Scientist: The target is an ArpU family phage packaging/lysis transcriptional regulator from Listeria.

Target sequence: MEQLLPNVADIQYMPTVRAFKRLIESYQLQRKYEKFDKWPAVLSDYQLADDGCDPFGLGRTINQLDPLFREIIIKSFFYKKQDIAVMYDLPYEIAQFKRLKKKAVIEVAALLEIVVLKQA

Starting minibinder: QDEEDKEKKRARLERLEAMKDPFEEVFERMAKEDSDDPAFQRVIRRILRRFLRYLERKMRRVLKQ

Here is the predicted structure of the unmutated complex.
Amino acid sequence: MEQLLPNVADIQYMPTVRAFKRLIESYQLQRKYEKFDKWPAVLSDYQLADDGCDPFGLGRTINQLDPLFREIIIKSFFYKKQDIAVMYDLPYEIAQFKRLKKKAVIEVAALLEIVVLKQA
Amino acid sequence: QDEEDKEKKRARLERLEAMKDPFEEVFERMAKEDSDDPAFQRVIRRILRRFLRYLERKMRRVLKQ
């Protein structure tokens, strides 16, 4: 029997967001203890600096994303801005933004291997 | 100076080791509070294990230097 690869239809989105938030909490706690901050320096195009403290490879993983997705992820999950505040500098309606944010979260969660799948 | 360096190294190792229990407790509590979904709980426990492995690698690196 062939093993199926996950796709968007197989993903539990809100549990995946909750798992991603838990990973970020762990990342930020480690940063607090080692670097006395919550995230590394944010460089041009929302790249995260490599300063030797990167639990889970979260910073490296965010840096692999398209610049738009980096901006959405950092503003939403590090700065904890509400969607309307993140959208302020972007040319998207709310429905488009929510689709882009969902795609960004799924992509970063897949790279981190923390996607929560639907049970068979 | 050499003794001061050893004490700083020891303190760093103690901080890294001390993080294990609080993280395990927080993750166990969050797993129970957030969902009884087994798929979610498996992902949460995977995150915890990866964090603990990260701490172990950091401690080994400190000990080698």

Colleague: All structures and binding effects here are predictions, not measurements, and may be mistaken.

Scientist: What does D34N+R50A+Y54H do to the binder? D34 forms a salt bridge with target R22, R50 touches F56 and hydrogen-bonds to the L112 backbone, and Y54 lies against target Q30, D54 and P55.

Colleague: Predicted binding is essentially unchanged, so the starting sequence remains the parent. N34 hydrogen-bonds to target R18 and H54 to Q30, while A50 keeps only the F56 contact. The new bonds may offset what is lost.

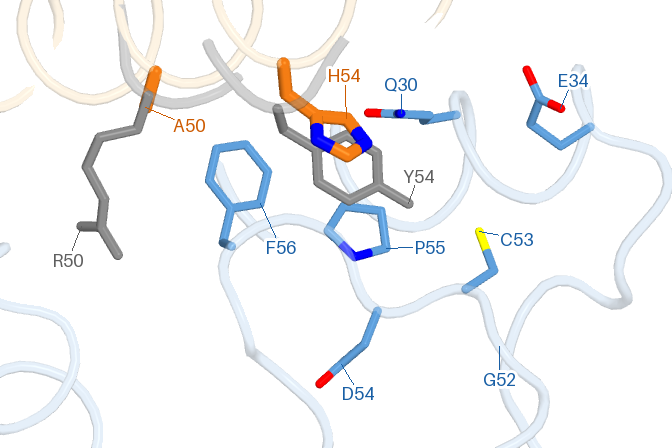
Y54H and R50A near target Q30, P55 and F56, with old side chains gray, new ones orange and target residues blue. Only one of the repeated predictions is pictured each time, with dashes for its possible hydrogen bonds; some don't hold up in repeat predictions, and the text doesn't count them.

Scientist: And V26Y+D37N+R46K? V26 has no lasting target contact, D37 hydrogen-bonds to target Q12, and R46 to the E113 backbone.

Colleague: This mutant is predicted to stabilize the complex and becomes the parent sequence. Y26 reaches target R22 and hydrogen-bonds to E25. N37 and K46 keep the old bonds, K46 adds a salt bridge with E113, and binder D34 switches from R22 to R18. The added contacts probably help, though no mutation is isolated.

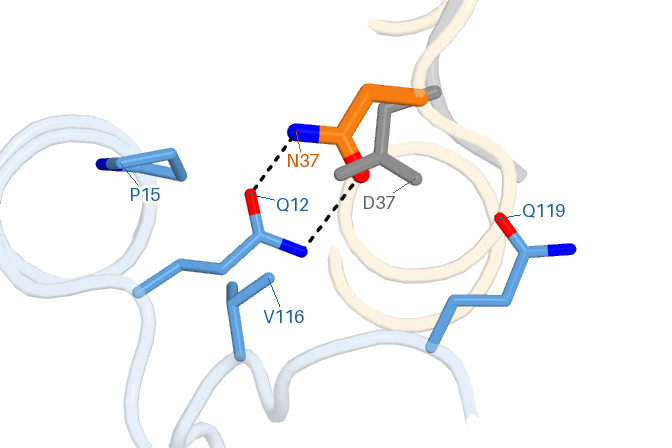
D37N beside target Q12, P15 and V116.

Scientist: What about E7R+F40G+V43A? E7 makes no stable contact, F40 rests on target P15, R18, A19 and V116, and V43 on I114 and V116.

Colleague: Predicted binding is much weaker. R7 finds no partner, G40 and A43 only graze the target, and binder I44 loses A19 and R22. Shrinking both neighbors probably leaves this hydrophobic patch underfilled, and glycine may loosen the second helix.

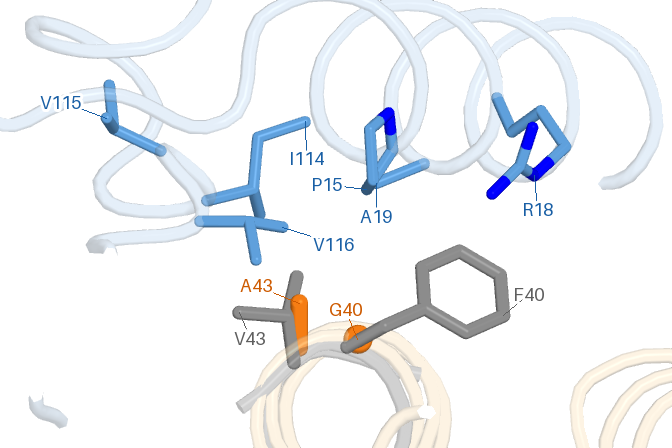
F40G and V43A facing target P15, A19, I114 and V116.

Scientist: In P38Q+Y54N+L55T, Y54 currently contacts target Q30 and P55, while P38 brushes Q119 and L55 brushes Q30.

Colleague: The model finds it about as likely to bind, and the parent stays. Q38 still brushes Q119, while N54 and T55 have no lasting contacts. The tyrosine's packing appears dispensable here.

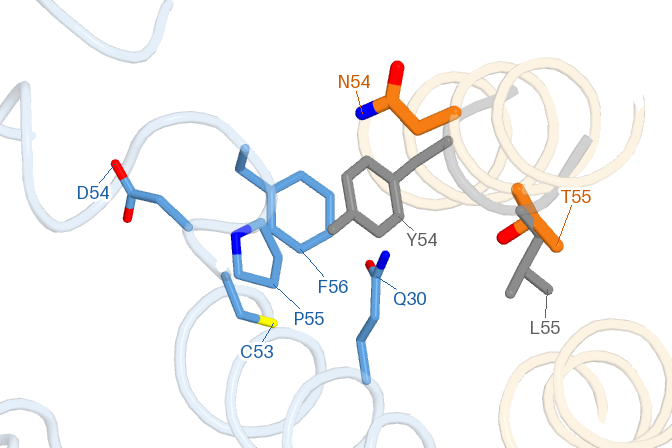
Y54N and L55T near target Q30, D54 and P55.

Scientist: How does R12Q+R15I+F51Y fare? R12 pairs with target E34, R15 sits near the like-charged K35, and F51 touches Q30 and F56.

Colleague: Predicted binding hardly moves, so none is kept. Q12 and I15 of the binder engage nothing, removing both an attraction and a repulsion, which may cancel. Y51 preserves the ring's contacts and adds a hydrogen bond to target Q30.

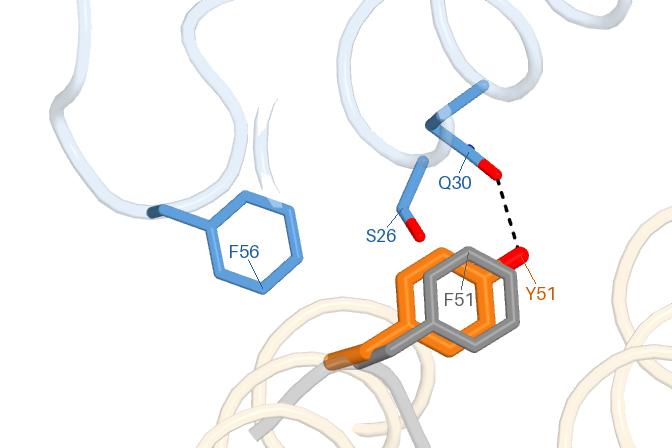
F51Y beside target S26, Q30 and F56.

Scientist: Take E3P+A39G+V43A. E3 has no stable contact, A39 skims target Q12, V116 and L117, and V43 sits against I114 and V116.

Colleague: That is predicted to destabilize the complex greatly. P3 stays unengaged, G39 and A43 make only glancing contact, and binder I44 and I47 lose A19 and F56, respectively. V43A is again a suspect, but both mutants carrying it also put glycine into the helix.

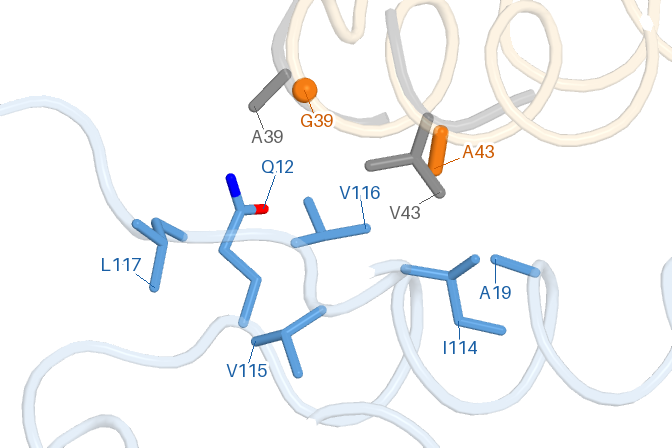
V43A and A39G near target A19, I114 and V116.

Scientist: What happens with F23H+P38E+I47L+R50I? F23 touches target S26 and L29, and P38 grazes Q119. I47 contacts A19, L23, F56 and I114, while R50 touches F56 and bonds to the L112 backbone.

Colleague: Predicted binding is stronger, and this becomes the parent sequence. H23 hydrogen-bonds to target S26, side chain and backbone, and also reaches Q30. L47 retains L23, F56 and I114, I50 retains F56, and E38 has no partner. Histidine plausibly suits the polar serine, and aliphatic side chains the hydrophobic patch, but their shares can't be separated.

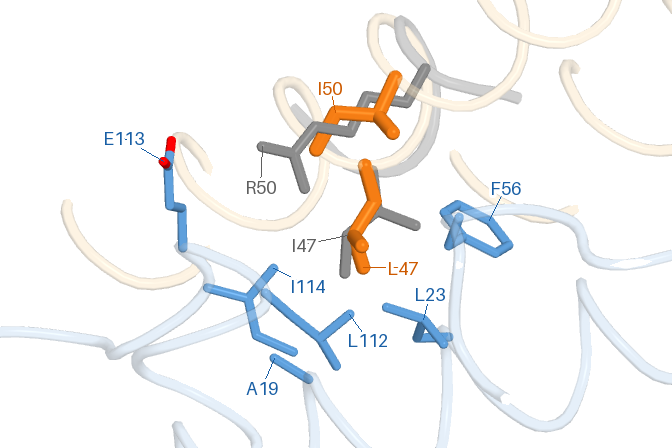
I47L and R50I near target L23, F56 and I114.

Scientist: And P22E+Y26E+D34N? P22 leans on target Y33, Y26 touches R22 and bonds to E25, and D34 pairs with R18.

Colleague: It is predicted to leave stability about the same, so the parent stands. E22 loses contact, and N34 hydrogen-bonds to R18. E26 forms a salt bridge with target R22, but binder E33 loses its own to that arginine, suggesting an even trade.

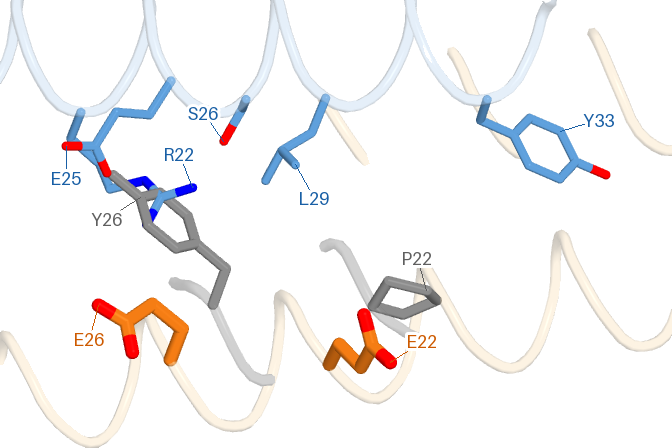
Y26E and P22E near target R22, E25 and Y33.

Scientist: What of K46Y+L47F+Y54F? K46 pairs with target E113, L47 nestles against L23, F56 and I114, and Y54 touches Q30 and P55 and hydrogen-bonds to target E34.

Colleague: By the model, it is far less likely to bind. No reliable arrangement emerges, so new contacts are unknown. Tyrosine cannot keep the salt bridge, phenylalanine may crowd the site at 47, and F54 lacks the bonding hydroxyl.

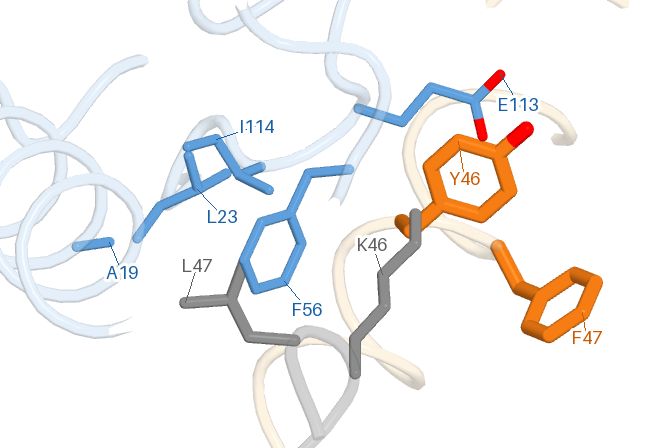
K46Y and L47F overlaid on the parent's pose, near target L23, F56, E113 and I114.

Scientist: Consider D34E+F40A+Q65L. D34 pairs with target R18, F40 covers P15, R18, A19 and V116, and Q65 has no lasting contact.

Colleague: The mutant is more likely to bind, by the model, and becomes the parent sequence. E34 keeps the R18 salt bridge, A40 touches only V116, and L65 remains free. Binder F27 gains R22 and L47 gains A19, though I44 loses R22. Perhaps the helices settle closer. The ring at 40 seems unnecessary, so the earlier F40G mutant may have suffered from glycine or V43A instead.

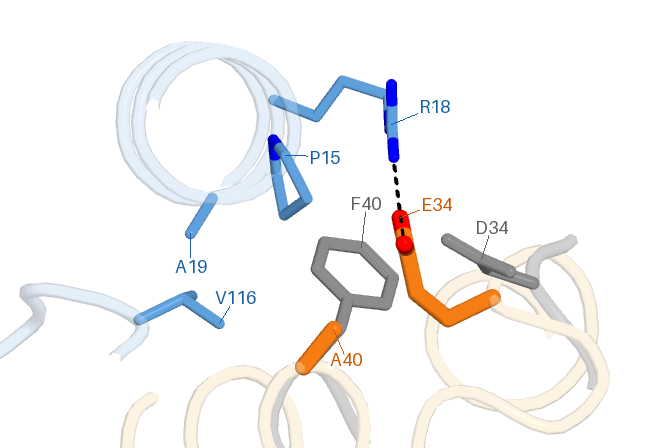
F40A and D34E near target P15, R18, A19 and V116.

Scientist: How about R15I+V43D+K58S? R15 has no stable partner now, V43 contacts target I114 and V116, and K58 pairs with target E34.

Colleague: Predicted binding drops sharply, and the binder's placement is uncertain. R15I appeared in a neutral mutant, so suspicion falls on pushing aspartate's charge against hydrophobic residues and removing the K58 salt bridge.

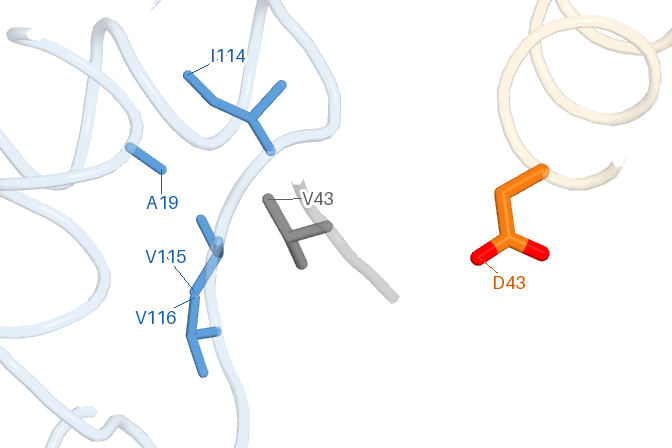
V43D superimposed on the parent's pose, near target A19, I114 and V116.

Scientist: And R15L+N37E+I44V+F51L? R15 is unengaged, N37 hydrogen-bonds to target Q12, I44 touches A19, and F51 lies against Q30 and F56.

Colleague: A large destabilization is predicted, with no trustworthy complex to inspect. Smaller side chains at 44 and 51 may leave gaps, and the longer glutamate may miss Q12.

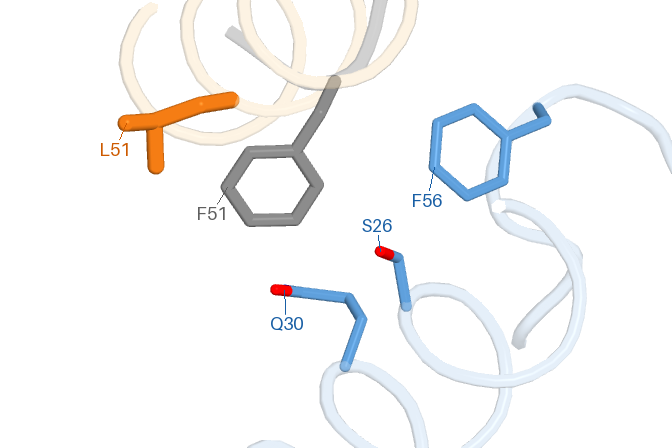
F51L near target S26, Q30 and F56.

Scientist: What does E34R+D36Y+L47Y+Y54F give? Binder E34 pairs with target R18, D36 skims Q119, and L47 contacts A19, L23, F56 and I114. Y54 touches target Q30, D54 and P55 and bonds to target E34.

Colleague: Much weaker predicted binding, without a dependable structure. R34 would face another positive charge. An aromatic ring at 47 may again be too bulky, although both such mutants also carry Y54F.

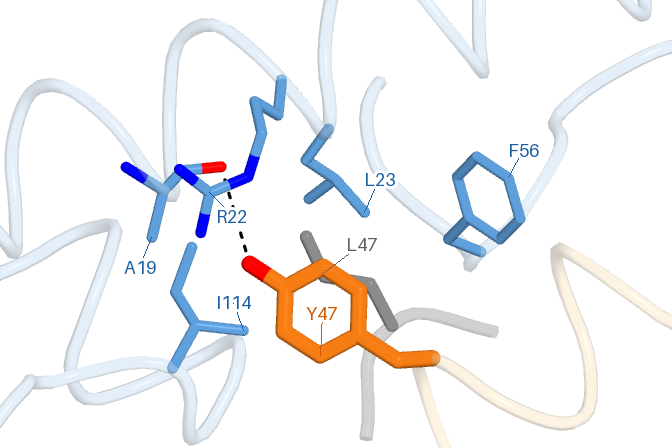
L47Y among target A19, L23, F56 and I114.

Scientist: For E38Q+I50R+F51N, E38 just brushes target Q119, I50 touches F56, and F51 touches Q30 and F56.

Colleague: The model makes this far less likely to bind and cannot place it convincingly. Glutamine at 38 and arginine at 50 were tolerated before, which points toward F51N: a small polar amide would cover F56 poorly.

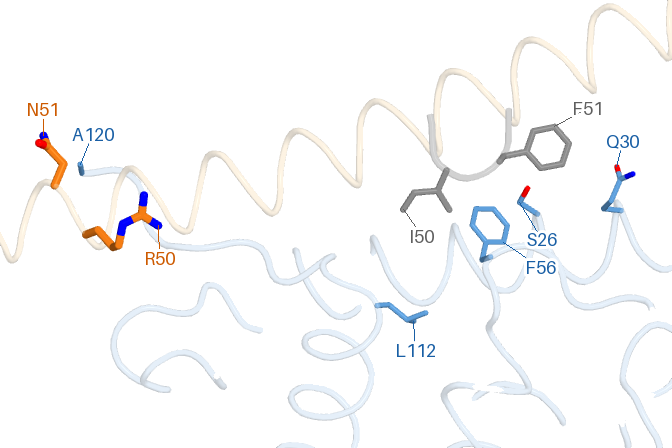
I50R and F51N laid over the parent's pose, near target Q30, F56 and L112.

Scientist: What about D36E+E38Y+A39Y? All of these lightly touch target Q119, and A39 also skims Q12, V116 and L117.

Colleague: They are predicted to destabilize the complex severely, leaving its geometry unresolved. Light contact need not mean spare room: tyrosine at 39 may collide with the target's loops.

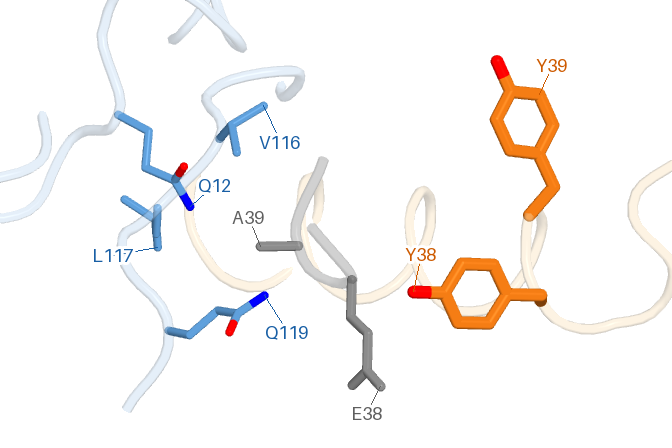
A39Y and E38Y overlaid on the parent's pose, near target Q12, V116, L117 and Q119.

Scientist: And R15E+Y26S+I50F? R15 has no regular contact, Y26 lies along target R22 and E25, bonding to the latter, and I50 touches F56.

Colleague: Predicted binding is far weaker. E15 stays unengaged, and the new serine only grazes R22. F50 still touches target F56, but binder F27 loses it. Serine may be too short and the new ring disruptive, though these contacts don't fully explain so large a drop.

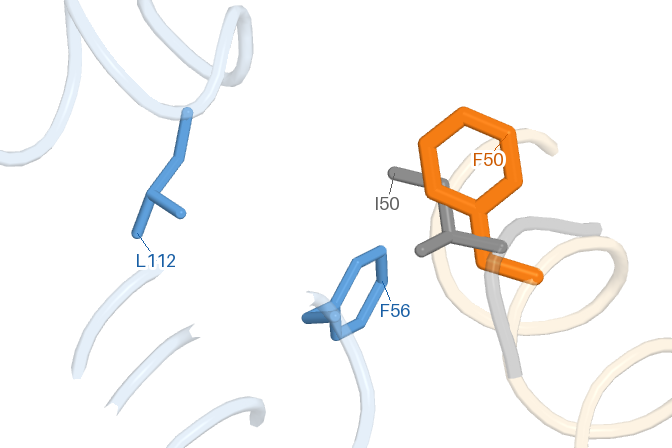
I50F beside target F56 and L112.

Scientist: How does H23F+E24I+F27I+A40L do? H23 bonds to target S26 and touches L29 and Q30, and E24 is unengaged. F27 contacts R22, S26 and F56, and A40 touches V116.

Colleague: It is less likely to bind, by the model. F23 touches only S26, without the hydrogen bond, I27 scarcely reaches it, and I24 contacts nothing. L40 adds P15 and A19, but binder I44 and L47 lose A19. The losses at 23 and 27 probably outweigh that gain.

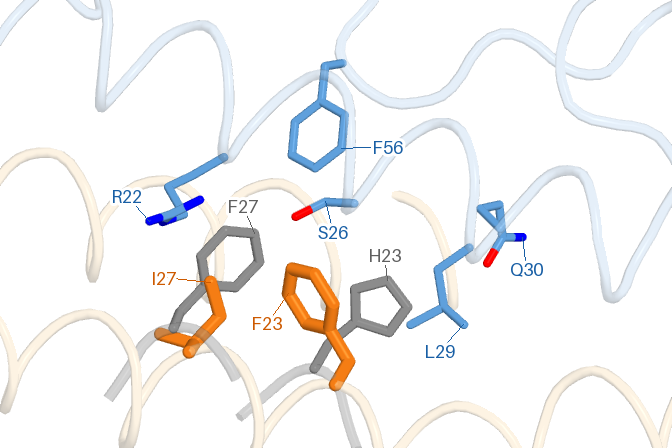
H23F and F27I near target R22, S26, L29 and F56.

Scientist: Take F27N+N37A+I44M. F27 spans target R22, S26 and F56, N37 hydrogen-bonds to Q12, and I44 touches A19.

Colleague: Predicted binding weakens greatly, and no credible placement results. Asparagine probably cannot replace the ring's broad packing, alanine cannot make the side-chain bond to Q12, and methionine may fit differently.

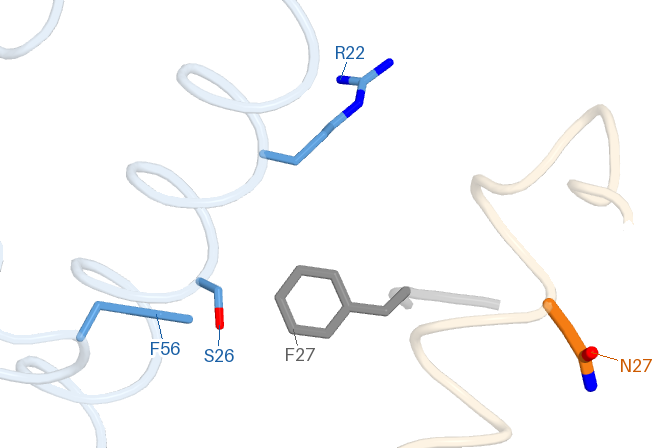
F27N superimposed on the parent's pose, near target R22, S26 and F56.

Scientist: And E34R+A39V+K58A? Binder E34 pairs with target R18, A39 skims Q12, V116, L117 and Q119, and K58 pairs with target E34.

Colleague: This is predicted to destabilize the complex markedly, with no reliable structure. Both salt bridges would disappear, R34 would likely repel R18, and branched valine may crowd position 39.

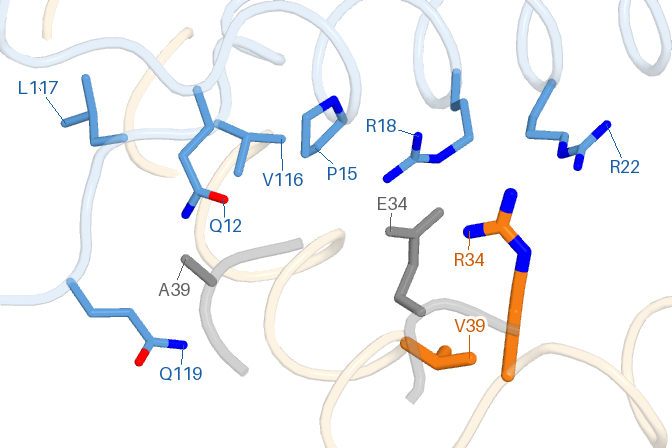
A39V and E34R laid over the parent's pose, near target Q12, R18 and V116.

Scientist: Which design is best overall?

Colleague: The one combining V26Y+D37N+R46K, F23H+P38E+I47L+R50I and D34E+F40A+Q65L. Its predicted binding is far stronger than the starting sequence's, and its interface is modelled with confidence.

Final sequence: QDEEDKEKKRARLERLEAMKDPHEEYFERMAKEESDNEAAQRVIRKLLRIFLRYLERKMRRVLKL

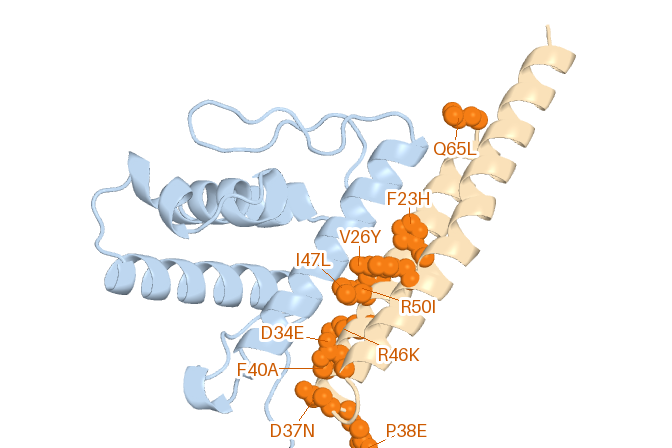
The final complex, with the target pale blue, the binder pale orange and side chains differing from the start as orange spheres.

Scientist: What does this target want from a binder?

Colleague: The predictions favor a well-fitted hydrophobic center, although mutations came in groups, so individual roles are inferred. Binder V43, I44, L47 and I50 supply aliphatic side chains for target A19, L23, F56, I114 and V116. Aromatic rings at 27 and 51 also meet F56, and alanine suits 39 and 40.

Around that center, they favor polar partners: binder H23 for target S26, Y26 for R22 and E25, and N37 for Q12. Binder E33 and E34 complement target R22 and R18, while K46 and K58 complement target E113 and E34. Positions 38 and 54 look more forgiving.

The predictions argue against shrinking or charging 43, aromatic rings at 47 or 50, giving up the rings at 27 and 51, glycine at 39 or 40, larger side chains at 39, arginine at 34, and removing the lysine at 58.